Substitutions in a nanobody against 5-formyltetrahydrofolate cyclo-ligase

The target was 5-formyltetrahydrofolate cyclo-ligase from Devosiaceae.

Target sequence: MSEQTVDEKEAIDARKAALRTEAHEKRGGLSSSFRKEAARAAAETFIAAVPVPFEQTISIYWAIRDELDCTPLLSHFMDDGHKVCLPVVMGRGLPLEMRLWSPTDPLVPNGFNTLAPPETAQKVIPDIVVTPLLGFDKEGTRLGYGGGYYDRSLASWPQKPLLVGYAFGVQEFDHLPRDTHDVPLDMVVTENGVRRFSAAE

Starting nanobody, numbered sequentially along the chain: ELQLVESGGGLVQAGGSLTVSCAASGDLSNFDIVGWSRQAPGKERELVAEIYSDGTIYYADTVKGRFTISRDNAKNTLYLQMNSLKPEDTAMYYCAAGFLASTYGGEHWGQGTQVTVSG

Backbone model:
Amino acid sequence: MSEQTVDEKEAIDARKAALRTEAHEKRGGLSSSFRKEAARAAAETFIAAVPVPFEQTISIYWAIRDELDCTPLLSHFMDDGHKVCLPVVMGRGLPLEMRLWSPTDPLVPNGFNTLAPPETAQKVIPDIVVTPLLGFDKEGTRLGYGGGYYDRSLASWPQKPLLVGYAFGVQEFDHLPRDTHDVPLDMVVTENGVRRFSAAE
Amino acid sequence: ELQLVESGGGLVQAGGSLTVSCAASGDLSNFDIVGWSRQAPGKERELVAEIYSDGTIYYADTVKGRFTISRDNAKNTLYLQMNSLKPEDTAMYYCAAGFLASTYGGEHWGQGTQVTVSG
Repeated sequence: MSEQTVDEKEAIDARKAALRTEAHEKRGGLSSSFRKEAARAAAETFIAAVPVPFEQTISIYWAIRDELDCTPLLSHFMDDGHKVCLPVVMGRGLPLEMRLWSPTDPLVPNGFNTLAPPETAQKVIPDIVVTPLLGFDKEGTRLGYGGGYYDRSLASWPQKPLLVGYAFGVQEFDHLPRDTHDVPLDMVVTENGVRRFSAAE
Repeated sequence: ELQLVESGGGLVQAGGSLTVSCAASGDLSNFDIVGWSRQAPGKERELVAEIYSDGTIYYADTVKGRFTISRDNAKNTLYLQMNSLKPEDTAMYYCAAGFLASTYGGEHWGQGTQVTVSG
């Protein structure tokens, strides 16, 4: 049983690596003008479709590589006075720490060569998480970069937040493999709209 | 603090080859991603090649088959071997290391080394 489980994980990891190469090509082929319009359209879609109660906290990422830019979304919630937290790297292989942030707060060096709210900032567990991804499928399976930061963070929290994938439409795959530790999306927002996924049983 | 120092740039004829290197002051294996990007005058910085912590390697379509990324973990050094160089490869080449957590300032960059391809 344990050896078969290890063999299954190795096969999933190999399949994910191949799919990541394909995902990079799909996402990297988009023009700058398309990316800019998609960022605006996805933000408008999220704002219209995903209610964020004023008492709740939303986690919003900073795009790297060819990720869908969520700056328009971040700007909206900060300007509207919602509680926003930023993910903070605590080290490779460790869960993210989520820190509240507002536009008047500094972003300071974090000791892992990133910028973050100061360590005196309030640490929170978000109610809604906007997560980047390389790919998604019709079942809400998420293909990540393999670092596992969001999966470890989600596993460390007592309550599962609403997990919202933020991606280009082209990042949809027919089928993505899922291992036992992968957390599926509750929904995905793209430039084309919103898709909600059934909870896994 | 991690410091990344590129070297090996220079002037090369079209069709020629060049290897650039990046020496790191810290352990590059602590990052999820290490790689090379470039910026030509008047253009945005673009990804060239990267190595993920799982050993996966990615190349931009514009350099596939001509460029090879590698690293020497014992020396904390990253390399980019560039073959069949074209004038459009002219750019400042930057070494980078980062985390795949999509955080503010999540990447570290060197100062760059200039590669100029003539002809």

All structures here were modelled, and every effect on binding is a prediction, not a measurement.

Step 1 paired A101L with Y104G in the binder's CDR3. Ala101 had rested on target Tyr149, while Tyr104 lay against target Trp62, Leu107 and Leu115, sharing a backbone hydrogen bond with the last. Applied to the starting baseline, the pair was predicted to disfavor binding. No reliable pose emerged, so lost packing at 104 and crowding at 101 remained only possibilities.

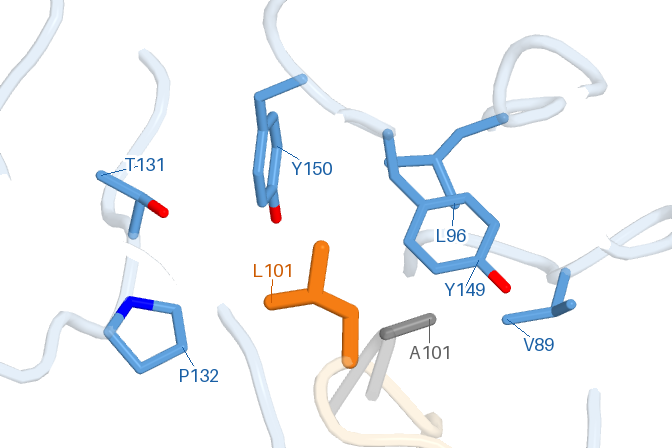
A101L near target Val89, Tyr149 and Tyr150, with the old side chain gray, the new one orange and target residues blue. The close-ups each come from a single predicted structure, whose polar contacts are dashed; a bond that most other predictions lack is treated as absent in the text.

Step 2 combined T103W and Y104F in CDR3, where Thr103 had touched target Pro87 and Tyr104 the Trp62 patch. The computed outcome was a less stable complex. The pose was again uncertain. Since phenylalanine keeps the ring, the bulky tryptophan seemed the likelier cause, though neither was tested alone.

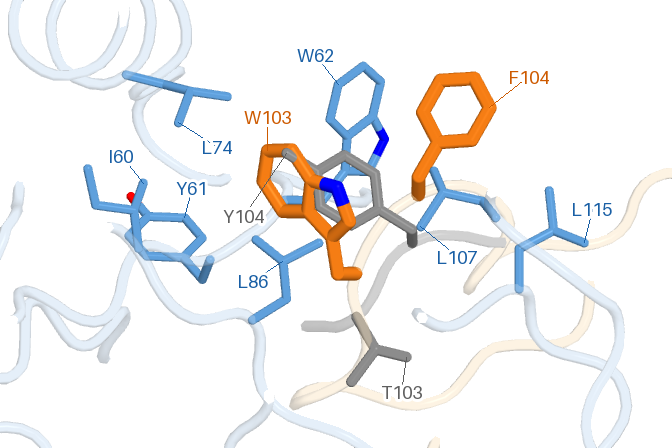
T103W and Y104F with target Tyr61, Trp62, Leu107 and Leu115.

Step 3 made N30Q in CDR1, where Asn30 had grazed target Arg92. After this substitution, the modelled complex held as before. Gln30 only brushed target Arg92, Phe112 and Asn113, probably too lightly to matter.

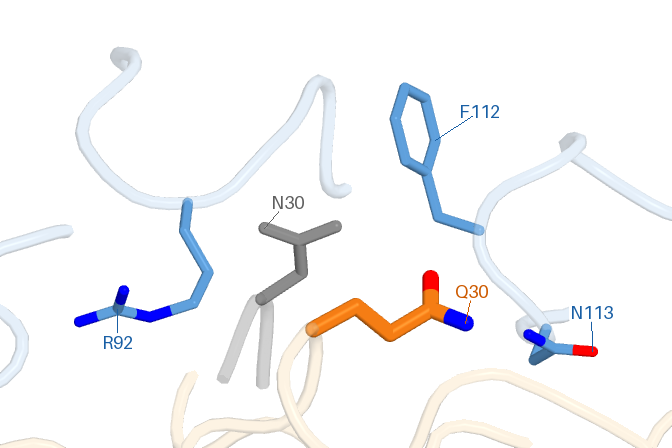
N30Q beside target Arg92, Phe112 and Asn113.

Step 4, L100V, shortened a CDR3 side chain that had leaned on target Tyr145. With it in place, the binder appeared to match the baseline in predicted binding. Val100 met target Tyr145 and Tyr149, suggesting that a smaller hydrophobic group suited this aromatic surface equally well.

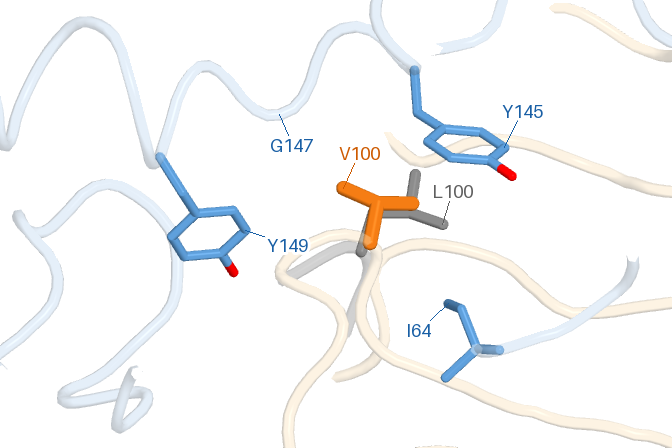
L100V among target Ile64, Tyr145 and Tyr149.

Step 5 made F99R in CDR3, replacing a ring that had contacted target Val89, Arg92 and Phe112. Predicted binding strength seemed level with the baseline. Arg99 kept the Val89 contact and hydrogen-bonded to target Tyr149 and the Phe112 backbone, perhaps offsetting the lost ring packing.

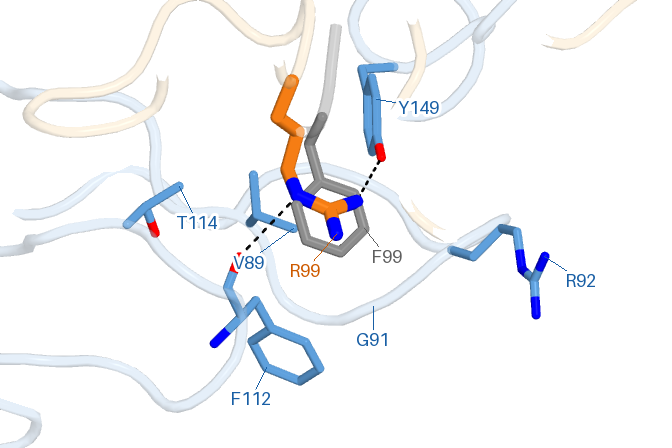
F99R with target Val89, Arg92, Phe112 and Tyr149.

Step 6 replaced the same ring through F99I. Applied to the baseline, it was predicted to favor binding, and it was carried forward. Ile99 settled against target Thr114 and binder Leu100 reached target Ile64, while binder Asp32 lost its hydrogen bond to target Tyr149. The Ile64 contact had also appeared with Arg99, so the compact, branched side chain's own fit seemed the better explanation.

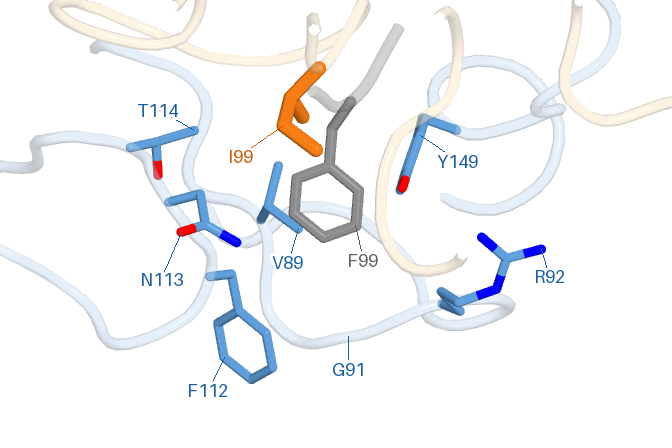
F99I with target Val89, Arg92, Phe112 and Thr114.

Step 7 joined T103V and Y104I. Binder Thr103 had touched target Pro87 and, in this baseline, hydrogen-bonded to the Leu115 backbone, while Tyr104 covered the Trp62 patch. The computed outcome was unchanged stability. Val103 traded that bond for added contact with target Val89 and Thr114, and Ile104 preserved the tyrosine's packing partners and backbone bond. An aromatic ring at 104 thus appeared dispensable in this pairing.

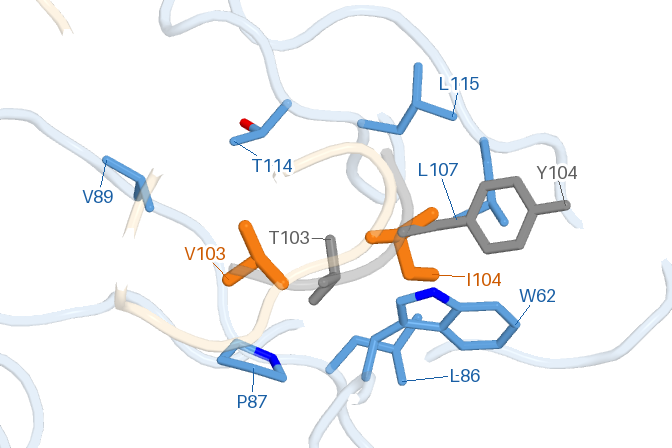
T103V and Y104I with target Trp62, Pro87, Thr114 and Leu115.

Step 8 brought T103Q and H108T into CDR3. Thr103 had engaged target Pro87 and Leu115, and His108 had lain against target Asn113, bonding to its backbone. Owing to the pair, the modelled complex weakened. Gln103 hydrogen-bonded to target Thr114 and the Pro87 backbone, while Thr108 bonded to Asn113 without the histidine's packing. Burying a polar amide or losing that packing may have outweighed the new bonds.

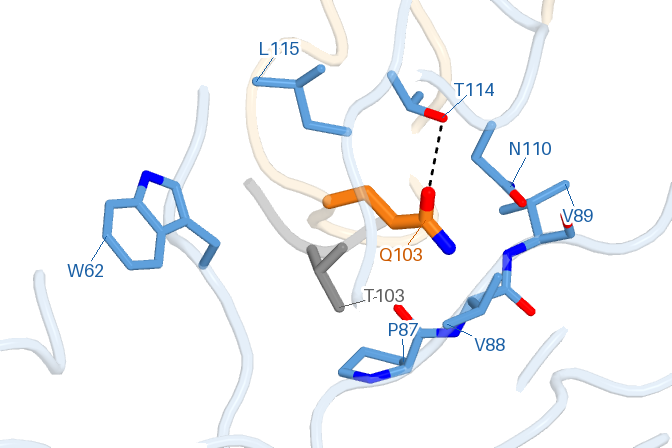
T103Q among target Pro87, Val88, Val89 and Thr114.

Step 9 made D54N in CDR2, where Asp54 had formed a salt bridge with target Arg20. With the neutral amide in place, the binder was predicted to match the baseline. Asn54 found no lasting partner. The bridge may have been worth little, or new hydrogen bonds from CDR1 to target Arg92 and Tyr149 may have compensated.

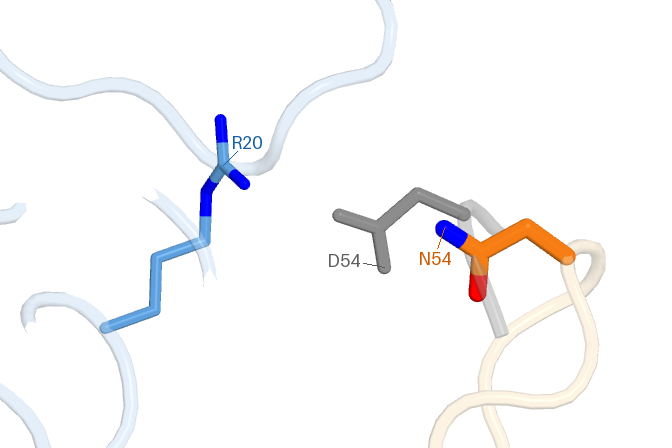
D54N beside target Arg20.

Step 10 made S102V in CDR3, where the baseline's Ser102 had only skimmed target Trp62 and Pro87. Computed binding strength was lower than for the baseline. Val102 pressed against target Tyr61, Pro87 and Tyr150, but binder Ala101 lost contact with target Tyr149, suggesting that the added bulk shifted the loop.

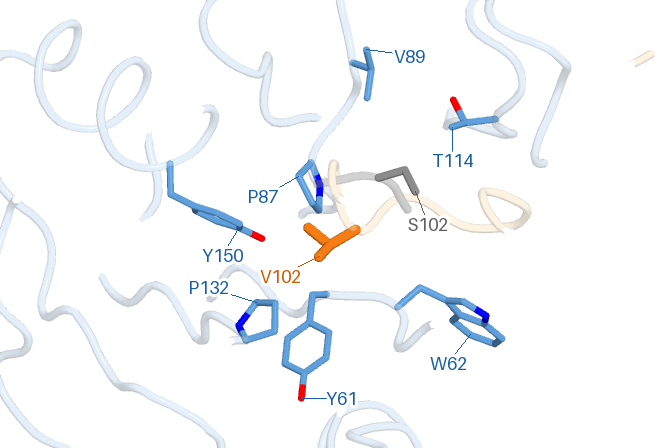
S102V with target Tyr61, Trp62, Pro87 and Tyr150.

Step 11 replaced the same lightly engaged serine through S102G. Applied to the baseline, this favored predicted binding and was kept alongside F99I. Gly102 formed a backbone-to-backbone hydrogen bond with target Trp62. Having no side chain probably let the loop approach more closely or with less strain.

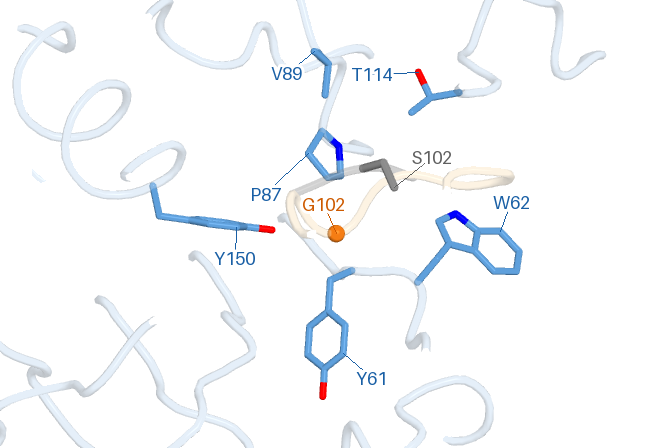
S102G with target Tyr61, Trp62, Pro87 and Tyr150.

Step 12 made G102I at the glycine bonded to target Trp62. The computed outcome was a much less stable complex. Ile102 retained the bond and reached target Val89, Leu96 and Tyr149, but binder Ala101 changed partners and binder Thr103 lost target Val88 and Thr114. The backbone bond apparently could not make up for disturbed neighbors.

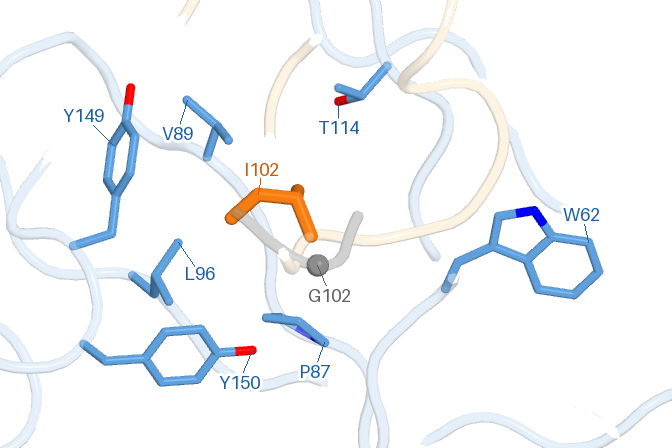
G102I among target Trp62, Val89, Leu96 and Tyr149.

Step 13 made Y52F in CDR2. Tyr52 had touched target Arg20 and His24 and hydrogen-bonded to the histidine. Without the hydroxyl, the modelled complex stayed about as strong as before. Phe52 still lay against His24, so the hydrogen bond probably added little.

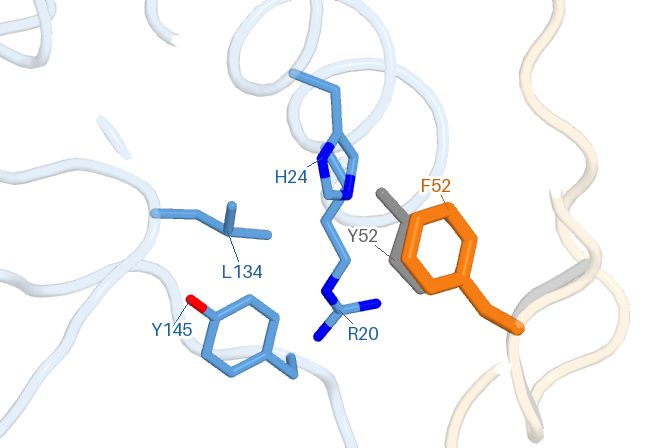
Y52F beside target Arg20 and His24.

Step 14 made G102W, again at the glycine bonded to target Trp62. With tryptophan in place, the binder was predicted to fall far short of the baseline. Trp102 contacted target Tyr61, Pro132 and Tyr150, but the Trp62 bond disappeared, as did one from the binder's Ala101 backbone to Tyr150. The indole likely needed more room than the seated loop allowed.

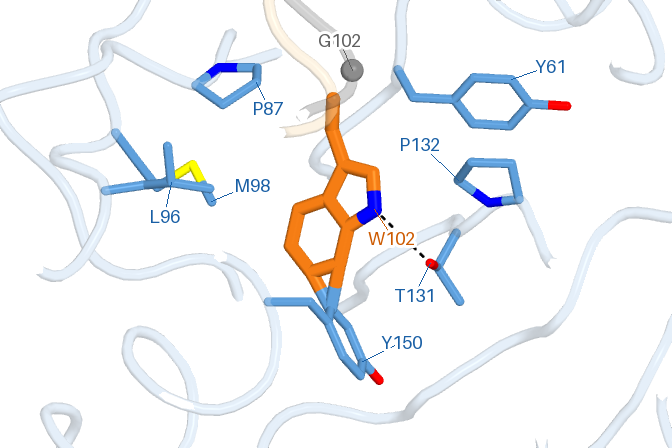
G102W among target Tyr61, Pro132 and Tyr150.

Step 15 combined Y58R in CDR2 with T103A in CDR3. Tyr58 had rested on target Thr21 and His24, and Thr103 on target Pro87, Val88 and Thr114. Owing to the pair, the modelled complex strengthened, and both entered the baseline. Arg58 kept His24 and added a salt bridge to target Asp66, while Ala103 retained only Thr114. Charge pairing, relief of crowding or both could have been responsible.

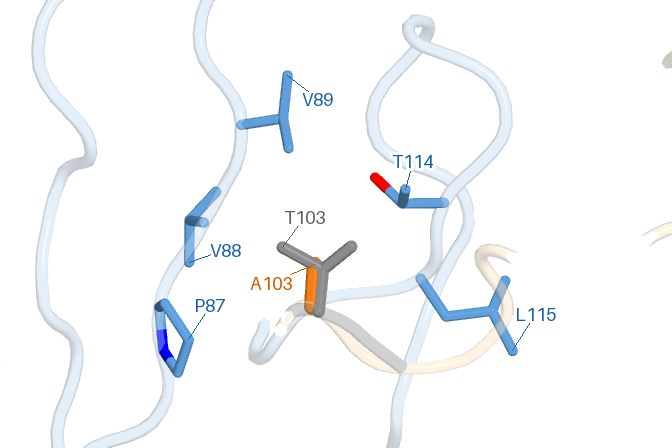
T103A with target Pro87, Val88 and Thr114.

Step 16 paired R58Y with L100P. Binder Arg58 had engaged target His24 and Asp66, and binder Leu100 target Ile64 and Tyr145. With both in place, predicted binding seemed level with the baseline, which was retained. Tyr58 exchanged the salt bridge for contact with target Thr21, Pro100 kept only Tyr145, and binder Asp32 regained target Tyr149. Either such gains balanced the losses or the bridge mattered little.

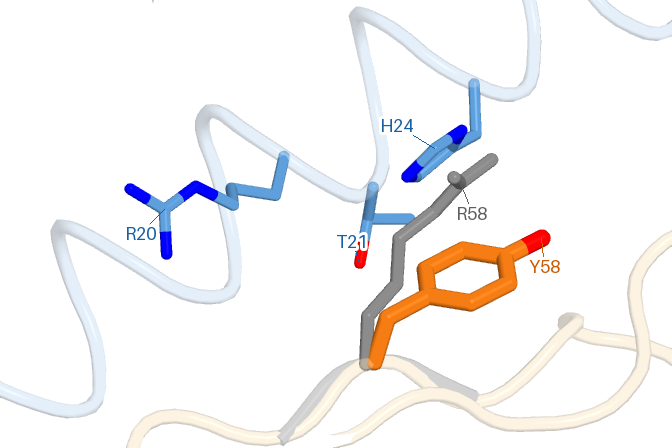
R58Y near target Arg20, Thr21 and His24, with the old binder laid onto the new pose.

The best design overall came from step 15 and carried Y58R, F99I, S102G and T103A. Its predicted binding was far better than the starting nanobody's, and its interface was modelled with confidence.

Final sequence: ELQLVESGGGLVQAGGSLTVSCAASGDLSNFDIVGWSRQAPGKERELVAEIYSDGTIRYADTVKGRFTISRDNAKNTLYLQMNSLKPEDTAMYYCAAGILAGAYGGEHWGQGTQVTVSG

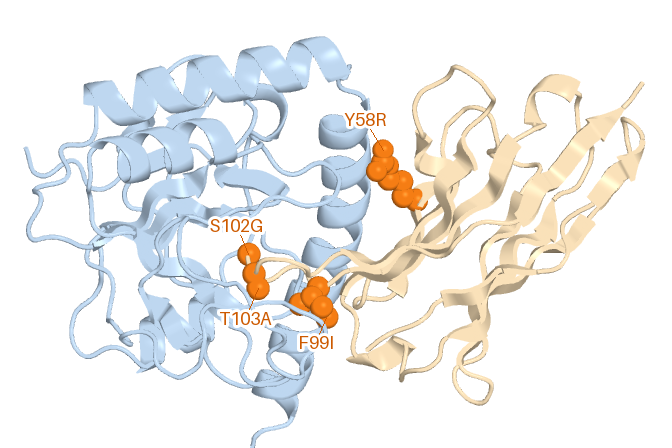
The whole final complex, with the target pale blue, the binder pale orange and side chains that differ from the start as orange spheres.

The predictions favored a binder whose CDR3 lay close enough to bond backbone to backbone with target Trp62 and Leu115. Binder position 102 gave the clearest preference: glycine did best, valine did worse than serine, and isoleucine and tryptophan did far worse than glycine despite touching more of the target. Isoleucine was preferred at 99, against target Thr114. Around these sat a hydrophobic residue at 100 on target Tyr145, alanine at 101 on target Tyr149, a small residue at 103, a sizeable hydrophobic one at 104, and histidine at 108 on target Asn113.

Salt bridges completed the modelled interface, linking binder Glu50 and Glu107 to target Arg65, binder Lys64 to target Glu25, binder Asp54 to target Arg20, and binder Arg58 to target Asp66, although the last two appeared replaceable. Either tyrosine or phenylalanine served at binder position 52 against target His24. The predictions argued chiefly against bulk at 102. On the weaker evidence of paired substitutions, they also discouraged large residues at 101 or 103, glycine at 104 and threonine at 108.